The target is CheW from Dethiosulfovibrio, a coupling protein of bacterial chemotaxis.

Its sequence, which may cover just one domain, is: MRRDVSAVLKSRAQVLASRRGTSSTETSYKLITFRLGRETYGVSSDWVGEVFPVKDIAELPGVPDFIVGVVNLRGRIISVNDLALILDVPSEVDLDRFVLVLSFDSMEMGLLVGSPVDVMTVPSDSMIPPIPSSSGAMDYISGISGDVIVLNGAKILFDKKLSVDGDL

The starting design is an 87-residue minibinder: MSGYESEKKVEREVLMRKFERYVEESMEQLENMEERMLERIEEEADGDEEKLEELEEEYEKVLDEIWENFEEAARNMYESIFRNAEQ

Co-folded model of the target and the binder:
Amino acid sequence: MRRDVSAVLKSRAQVLASRRGTSSTETSYKLITFRLGRETYGVSSDWVGEVFPVKDIAELPGVPDFIVGVVNLRGRIISVNDLALILDVPSEVDLDRFVLVLSFDSMEMGLLVGSPVDVMTVPSDSMIPPIPSSSGAMDYISGISGDVIVLNGAKILFDKKLSVDGDL
Amino acid sequence: MSGYESEKKVEREVLMRKFERYVEESMEQLENMEERMLERIEEEADGDEEKLEELEEEYEKVLDEIWENFEEAARNMYESIFRNAEQ
Repeated sequence: MRRDVSAVLKSRAQVLASRRGTSSTETSYKLITFRLGRETYGVSSDWVGEVFPVKDIAELPGVPDFIVGVVNLRGRIISVNDLALILDVPSEVDLDRFVLVLSFDSMEMGLLVGSPVDVMTVPSDSMIPPIPSSSGAMDYISGISGDVIVLNGAKILFDKKLSVDGDL
Repeated sequence: MSGYESEKKVEREVLMRKFERYVEESMEQLENMEERMLERIEEEADGDEEKLEELEEEYEKVLDEIWENFEEAARNMYESIFRNAEQ
């Protein structure tokens, strides 16, 4: 029987509501920002392990189209995934490409993203909901902060639709 | 108690703390977005009750989708912590 995550979430919501009544903490968080097409996207730095320029990607046969290939990162084989294709957004040609590695514990995956790649600090209360119009990308959007489309790093890393059991 | 069992318990506690932090921060962000949604809808409708009702429906669907994505990510992350114990 799977553990009841819904009960855990409800318990944490109750604790959070209680703490907000007594909390005085101001917070900000860091985004790693990058380009896909003509838009700027970001993901919380909490999920980002490394960023490096694209090189030496080894192609794999028989994988979904969004998997570009793999790289060897200091002995670990890490997938490189085409984020523009996953989000169903246009990809601009002739941009310098980077691999943005998302990680949690032993799980790692690389995202192919466009330059520039920067760090941006935003207020915790700056996020607003996106305008209802996009499809594809909505599966992974957390919100909008200024001009940055903020992606849910956990959703990307743990989405079973992006996982290919036993292939990588 | 054995050192191996103590180390495994500490590793799970660290991962559970990261999970709890993710849930806490995500729910706080969702609450803030809901408040800002209401402000945005009132501004866009500018006193037009028919427009206000339309916007409420549209943005409610957006927030429901973001909530569902958060819930799925949290579930999969939680399962990952216990799958780690098997390896």

The site is a broad one, covered by the binder's two helices. It includes a loop around the target's Met127 to Pro132, a stretch near Ala154 and Lys155, and a hydrophobic patch formed by Trp47, Phe104 and Phe158. Nothing here is measured in a lab: every structure and every outcome is a computed prediction. Mutations are always in the binder, and each mutant is built from the running best and compared with it.

How would you describe the impact of glutamate 25 to glutamine and methionine 37 to alanine on binding? Positive, the prediction says. Glu25, in the first helix, sits near the target's Asp46, and a neutral glutamine plausibly relieves the repulsion. Ala37 keeps only a trace of the methionine's contact with the target's Pro129. The binder also shifts, gaining a salt bridge from its Arg21 to the target's Glu26 while its Phe19 and Val23 lose contacts. Neither mutation can take sole credit, and both go into the new running best.

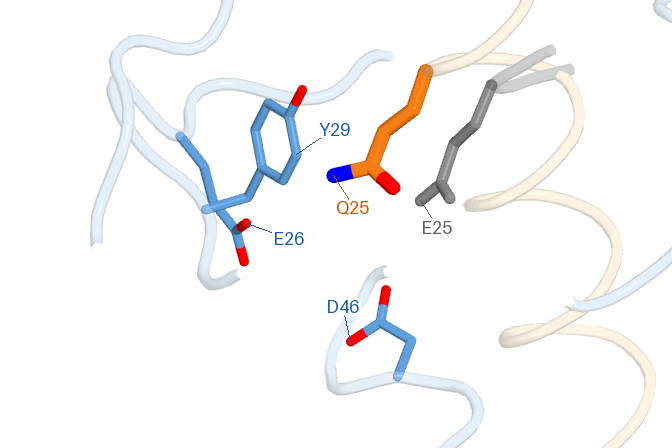
Glutamate 25 to glutamine, with the old side chain in gray, the new one in orange and the target's Glu26, Tyr29 and Asp46 in blue. These views use one predicted model apiece and draw its polar contacts as dashes; the description keeps to bonds found in a majority of the models.

Is the mutant with methionine 27 to valine and isoleucine 66 to leucine going to bind worse? No, about equally, by prediction. The shorter Val27 no longer reaches the target's Ala13. In the second helix, Leu66 trades the target's Pro130 for Ile141 and keeps Met138 and Ser142, so this spot seems to accept either hydrophobic shape. The running best stays.

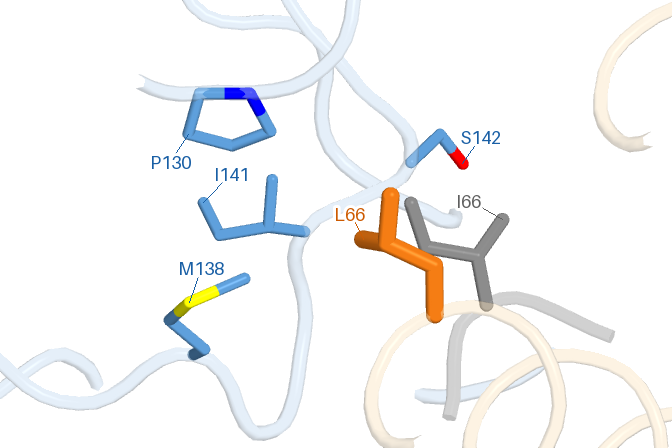
Isoleucine 66 to leucine, beside the target's Pro130, Met138, Ile141 and Ser142.

Do glutamate 31 to glutamine and glutamate 71 to alanine damage binding? They don't; predicted binding is stable. Neither position holds a lasting contact with the target before or after, which probably explains why losing these charges matters so little. Neither mutation is kept.

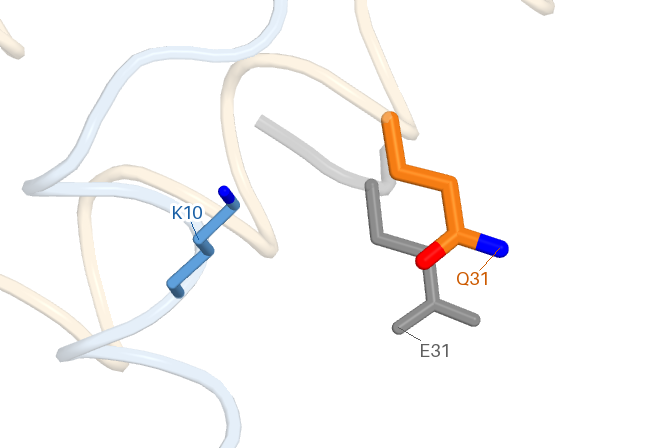
Glutamate 31 to glutamine, shown with the target's Lys10.

What is the impact of leucine 15 to methionine, arginine 21 to serine and methionine 33 to alanine? Negative, according to the model. Met15 still lies against the target's Phe104 and Asp105, but Ser21 gives up the arginine's salt bridges to the target's Glu26 and Asp46. Ala33 retains the target's Ile128 while losing Met127 and Pro129, and the binder moves. The two shortened side chains are the likely culprits, in unknown proportion. The mutant is dropped.

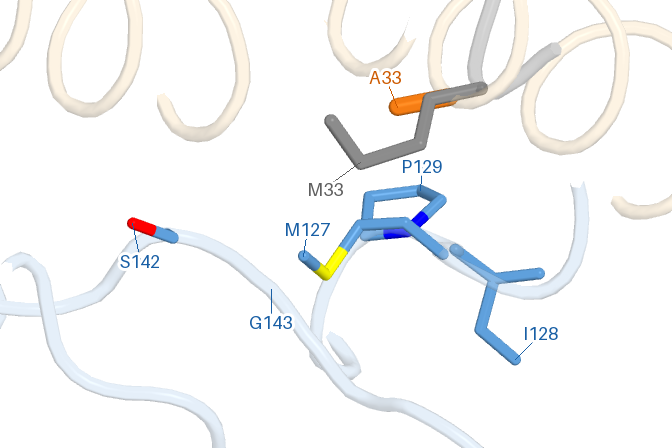
Methionine 33 to alanine, with the target's Met127, Ile128, Pro129, Ser142 and Gly143.

Will glutamate 24 to arginine and arginine 40 to phenylalanine make the design bind worse? No, it is expected to bind about equally. Glu24 only grazes the target's Ser24, whereas the arginine rests against both Ser23 and Ser24. Phe40 cannot make the hydrogen bond that Arg40 donates to the backbone of the target's Pro129. Either both changes are minor or they cancel, and the running best stands.

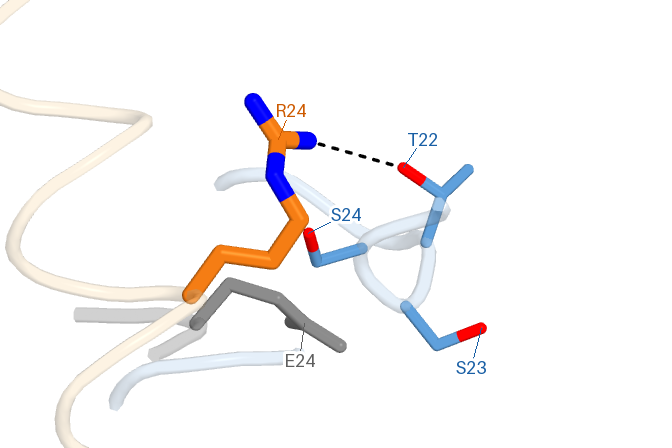
Glutamate 24 to arginine, near the target's Thr22, Ser23 and Ser24.

Is binding damaged by glutamate 24 to glutamine and asparagine 69 to glycine? It isn't; the computed result holds steady. Position 24 remains at the fringe of the interface. Asn69, however, hydrogen-bonds to the target's Lys155 and to the backbone of Met138, Asp139 and Ile141, and glycine loses all of that. The contacts don't explain why this costs so little. Neither mutation carries forward.

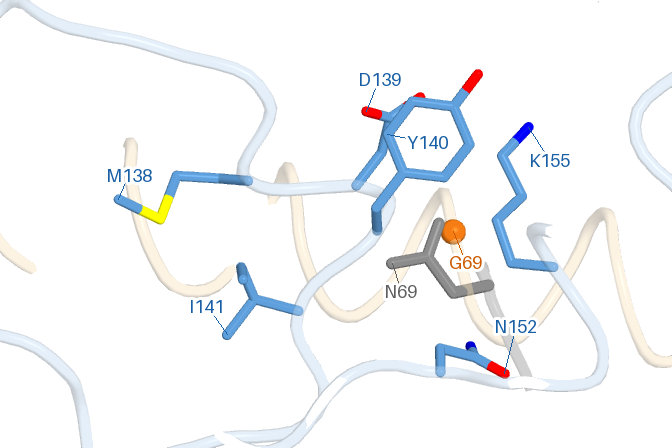
Asparagine 69 to glycine, among the target's Met138 to Ile141, Asn152 and Lys155.

How would you describe the effect of glutamate 20 to aspartate and glutamate 58 to methionine? Negligible, most likely, going by the prediction. Glu20 has no regular partner, while Asp20 forms a salt bridge with the target's Arg12 and touches Leu16. Met58 leans on the target's Pro132 just as the glutamate does. A new salt bridge need not bring a gain, perhaps because exposed charges are already well served by water. The running best is unchanged.

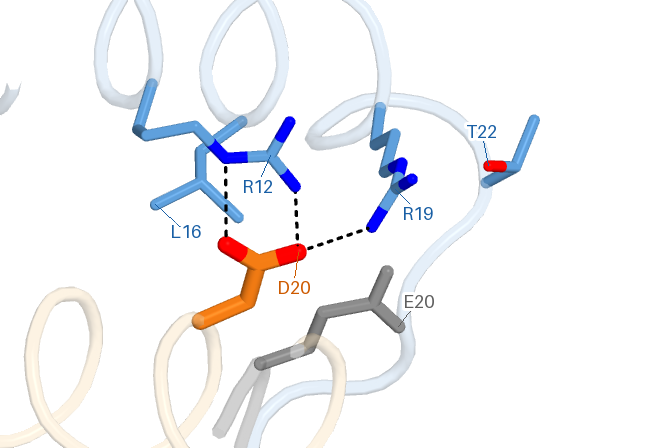
Glutamate 20 to aspartate, with the target's Arg12, Leu16, Arg19 and Thr22.

Is the mutant with leucine 15 to lysine and alanine 73 to tryptophan going to bind worse? Yes, far worse in the prediction. The model cannot place it reliably, so only the old contacts offer clues. Ala73 sits against the target's Ala154 and Lys155, where a tryptophan probably has no room, and Lys15 brings a charge to a position that meets the target's oily Phe104. Either could be responsible, and both are discarded.

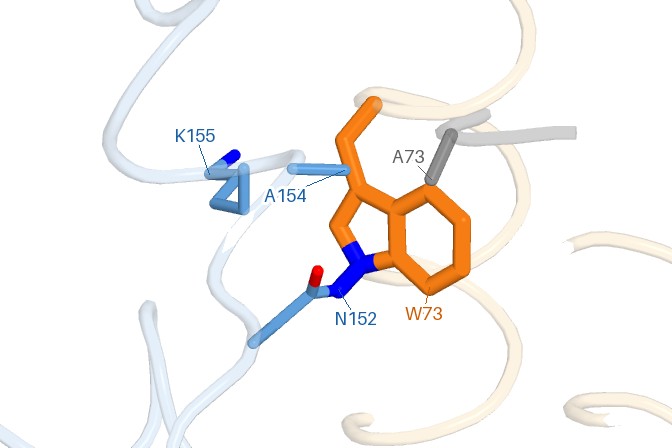
Alanine 73 to tryptophan, with the target's Asn152, Ala154 and Lys155.

Do glutamate 20 to leucine, glutamate 24 to asparagine and asparagine 76 to serine hurt binding? They don't; modelled binding is about level. Leu20 finds no partner, and Asn24 only brushes the target's Arg20. Ser76 stays against the target's Phe158 but loses the asparagine's hydrogen bond to its backbone, which suggests that bond is dispensable. The running best stays.

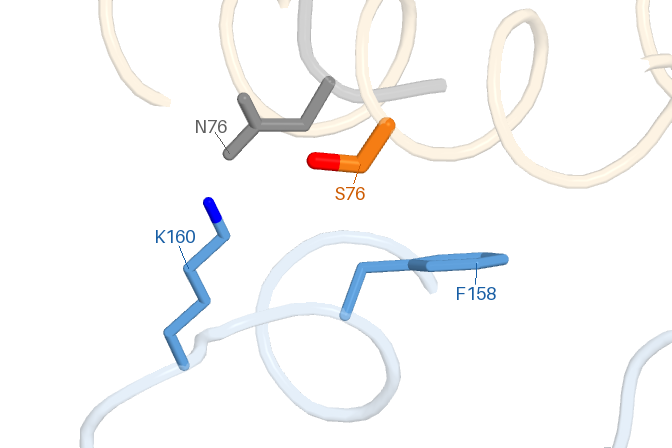
Asparagine 76 to serine, beside the target's Phe158 and Lys160.

What do phenylalanine 19 to proline, glutamate 58 to lysine and isoleucine 81 to serine do to binding? The predicted effect is strongly negative. Lys58 keeps the contact with the target's Pro132, so suspicion falls on the other two. Ser81 loses the isoleucine's hold on the target's Phe104. Phe19 has no firm target contact, but a proline there may distort the first helix, and indeed the binder's nearby Leu15 and Lys18 also come away from Phe104. None of these mutations is kept.

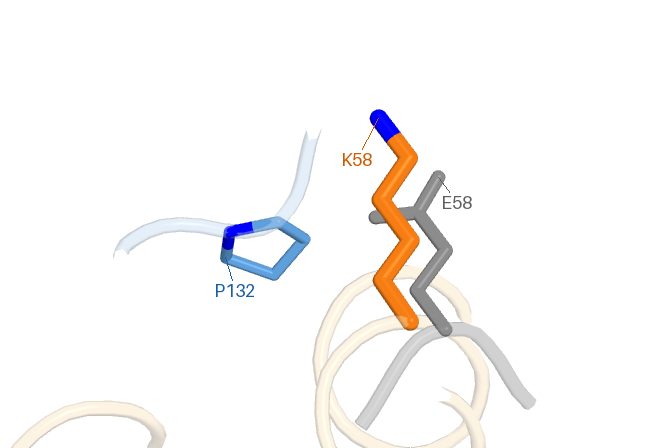
Glutamate 58 to lysine, next to the target's Pro132.

Will the mutant with phenylalanine 19 to histidine, glutamate 72 to glutamine and alanine 73 to threonine bind worse? Yes, the model expects so. His19, like the phenylalanine, stays clear of the target. Gln72 replaces a salt bridge to the target's Lys155 with a hydrogen bond, though it also removes a like-charge pairing with Asp159. Thr73 still meets the target's Ala154 and Lys155, while the binder's Ile66 and Asn69 lose some contacts. Extra bulk at 73 may be nudging the helix away, which would fit the tryptophan result, but the causes can't be separated. This mutant is dropped too.

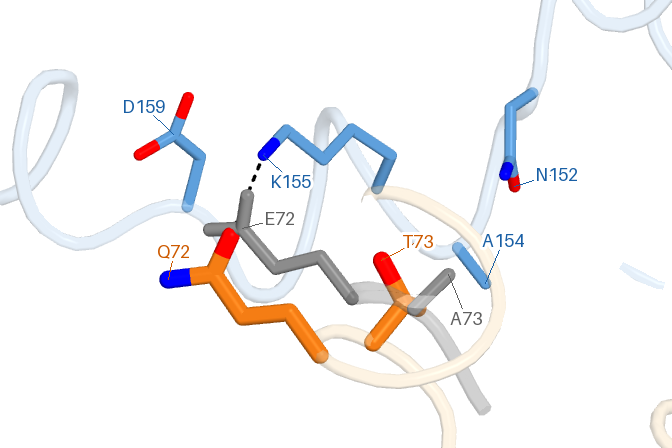
Alanine 73 to threonine and glutamate 72 to glutamine, with the target's Asn152, Ala154, Lys155 and Asp159.

Do phenylalanine 19 to methionine, tyrosine 59 to tryptophan and glutamate 71 to proline damage binding? They do; predicted binding suffers badly, and no trustworthy placement emerges. Tyr59 lies against the target's Pro129 and Pro132, where a larger ring may not fit. Glu71 has no target partner and tolerated alanine, but proline could break the second helix. Every mutant that replaces Phe19 has also fared worse, though always with other suspects present. The running best stands.

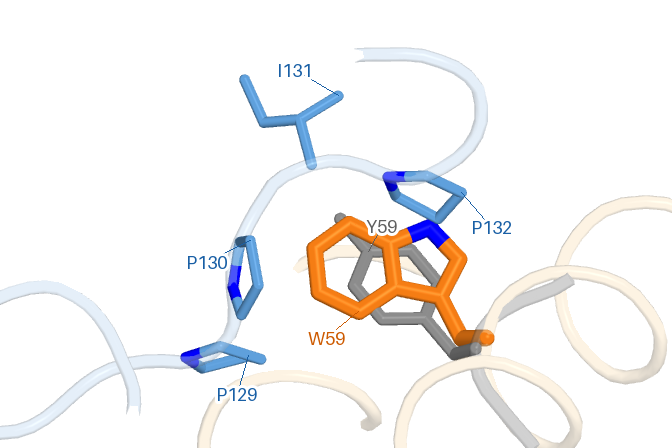
Tyrosine 59 to tryptophan, laid onto the earlier design's pose, with the target's Pro129, Pro130, Ile131 and Pro132.

How would you describe the impact of glutamine 29 to aspartate, glutamate 31 to aspartate and serine 80 to tyrosine? Positive, by prediction. Asp29 keeps its contact with the target's Met127 but loses a hydrogen bond to the target's Tyr29, and position 31 still touches nothing consistently.

The big change is near the end of the second helix. Ser80 reaches only the target's Phe158, whereas Tyr80 also spreads across Phe104, Asp105 and Met107 and hydrogen-bonds to Asp105 and Ser106. The binder's Arg83 gains a salt bridge to Asp105 as well. A ring with a polar tip suits a greasy patch with a polar rim, making tyrosine the likeliest cause, although it isn't tested alone. All three mutations enter the running best.

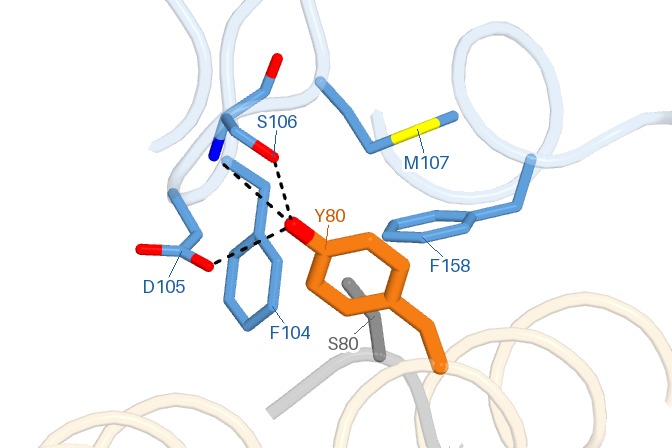
Serine 80 to tyrosine, with the target's Phe104, Asp105, Ser106, Met107 and Phe158.

Is the mutant with glutamate 11 to glutamine, arginine 12 to isoleucine and arginine 36 to lysine going to bind worse? No, about equally, as computed. Gln11 picks up a hydrogen bond to the target's Asp105, while the binder's Arg83 loses its salt bridge to that residue, possibly an even trade. Position 12 stays out of contact, and Lys36 lies along the target's Ile128 and Pro129 as the arginine does. Nothing is carried forward.

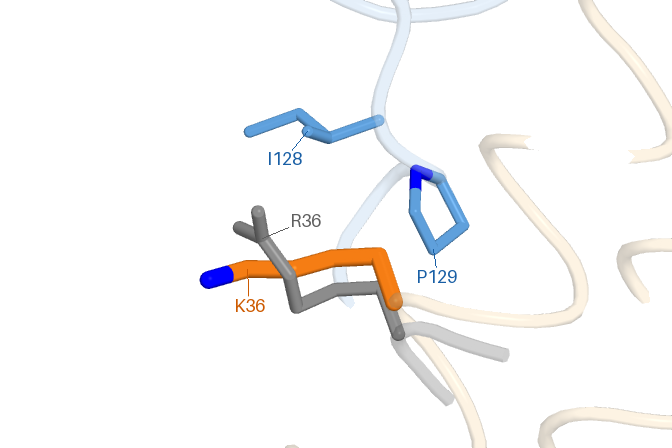
Arginine 36 to lysine, beside the target's Ile128 and Pro129.

Do leucine 15 to methionine and asparagine 32 to serine harm binding? They don't; predicted binding is stable. Met15 again preserves the contacts with the target's Phe104 and Asp105, which supports blaming the earlier loss on Ser21 or Ala33. Asn32 rests against the target's Asp125, and Ser32 instead hydrogen-bonds to the backbone of Asp125 and Met127, with no clear benefit. The running best stays.

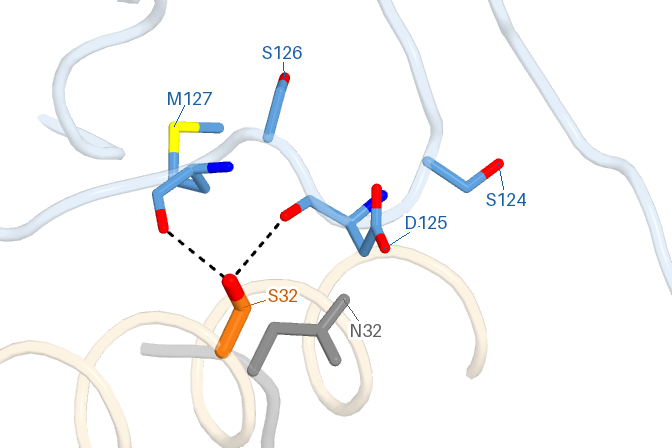
Asparagine 32 to serine, with the target's Ser124, Asp125, Ser126 and Met127.

The best design overall carries glutamate 25 to glutamine, glutamine 29 to aspartate, glutamate 31 to aspartate, methionine 37 to alanine and serine 80 to tyrosine. It is predicted to bind better than the start, and its interface is modelled with confidence.

Its sequence is: MSGYESEKKVEREVLMRKFERYVEQSMEDLDNMEERALERIEEEADGDEEKLEELEEEYEKVLDEIWENFEEAARNMYEYIFRNAEQ

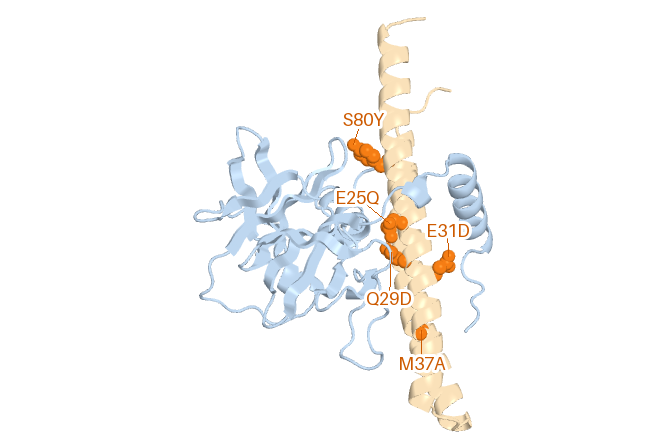
The final complex, with the target in pale blue, the binder in pale orange and the side chains that differ from the start as orange spheres.

So what does this target want? Since mutations always came in groups, the assignments are inferences. The predictions favor good coverage of the target's Trp47, Phe104 and Phe158, using the binder's Tyr22, Met77 and Ile81, leucine or methionine at 15, and tyrosine at 80 to reach the polar rim. Near the target's acidic Glu26 and Asp46, they favor a positive Arg21 and a neutral Gln25. Along the target's proline-rich loop, they favor keeping Met33 and Tyr59, with isoleucine or leucine at 66. Opposite the target's Ala154 and Lys155, they favor a small Ala73, with Glu72 beside it.

Binder positions 20, 24 and 31 look forgiving, and extra polar contacts at the edges seem to buy little. The predictions argue against bulk at 73, lysine at 15, trimming Arg21, Met33 or Ile81 and, more tentatively, replacing Phe19. They also argue against proline within either helix, even at positions that do not touch the target.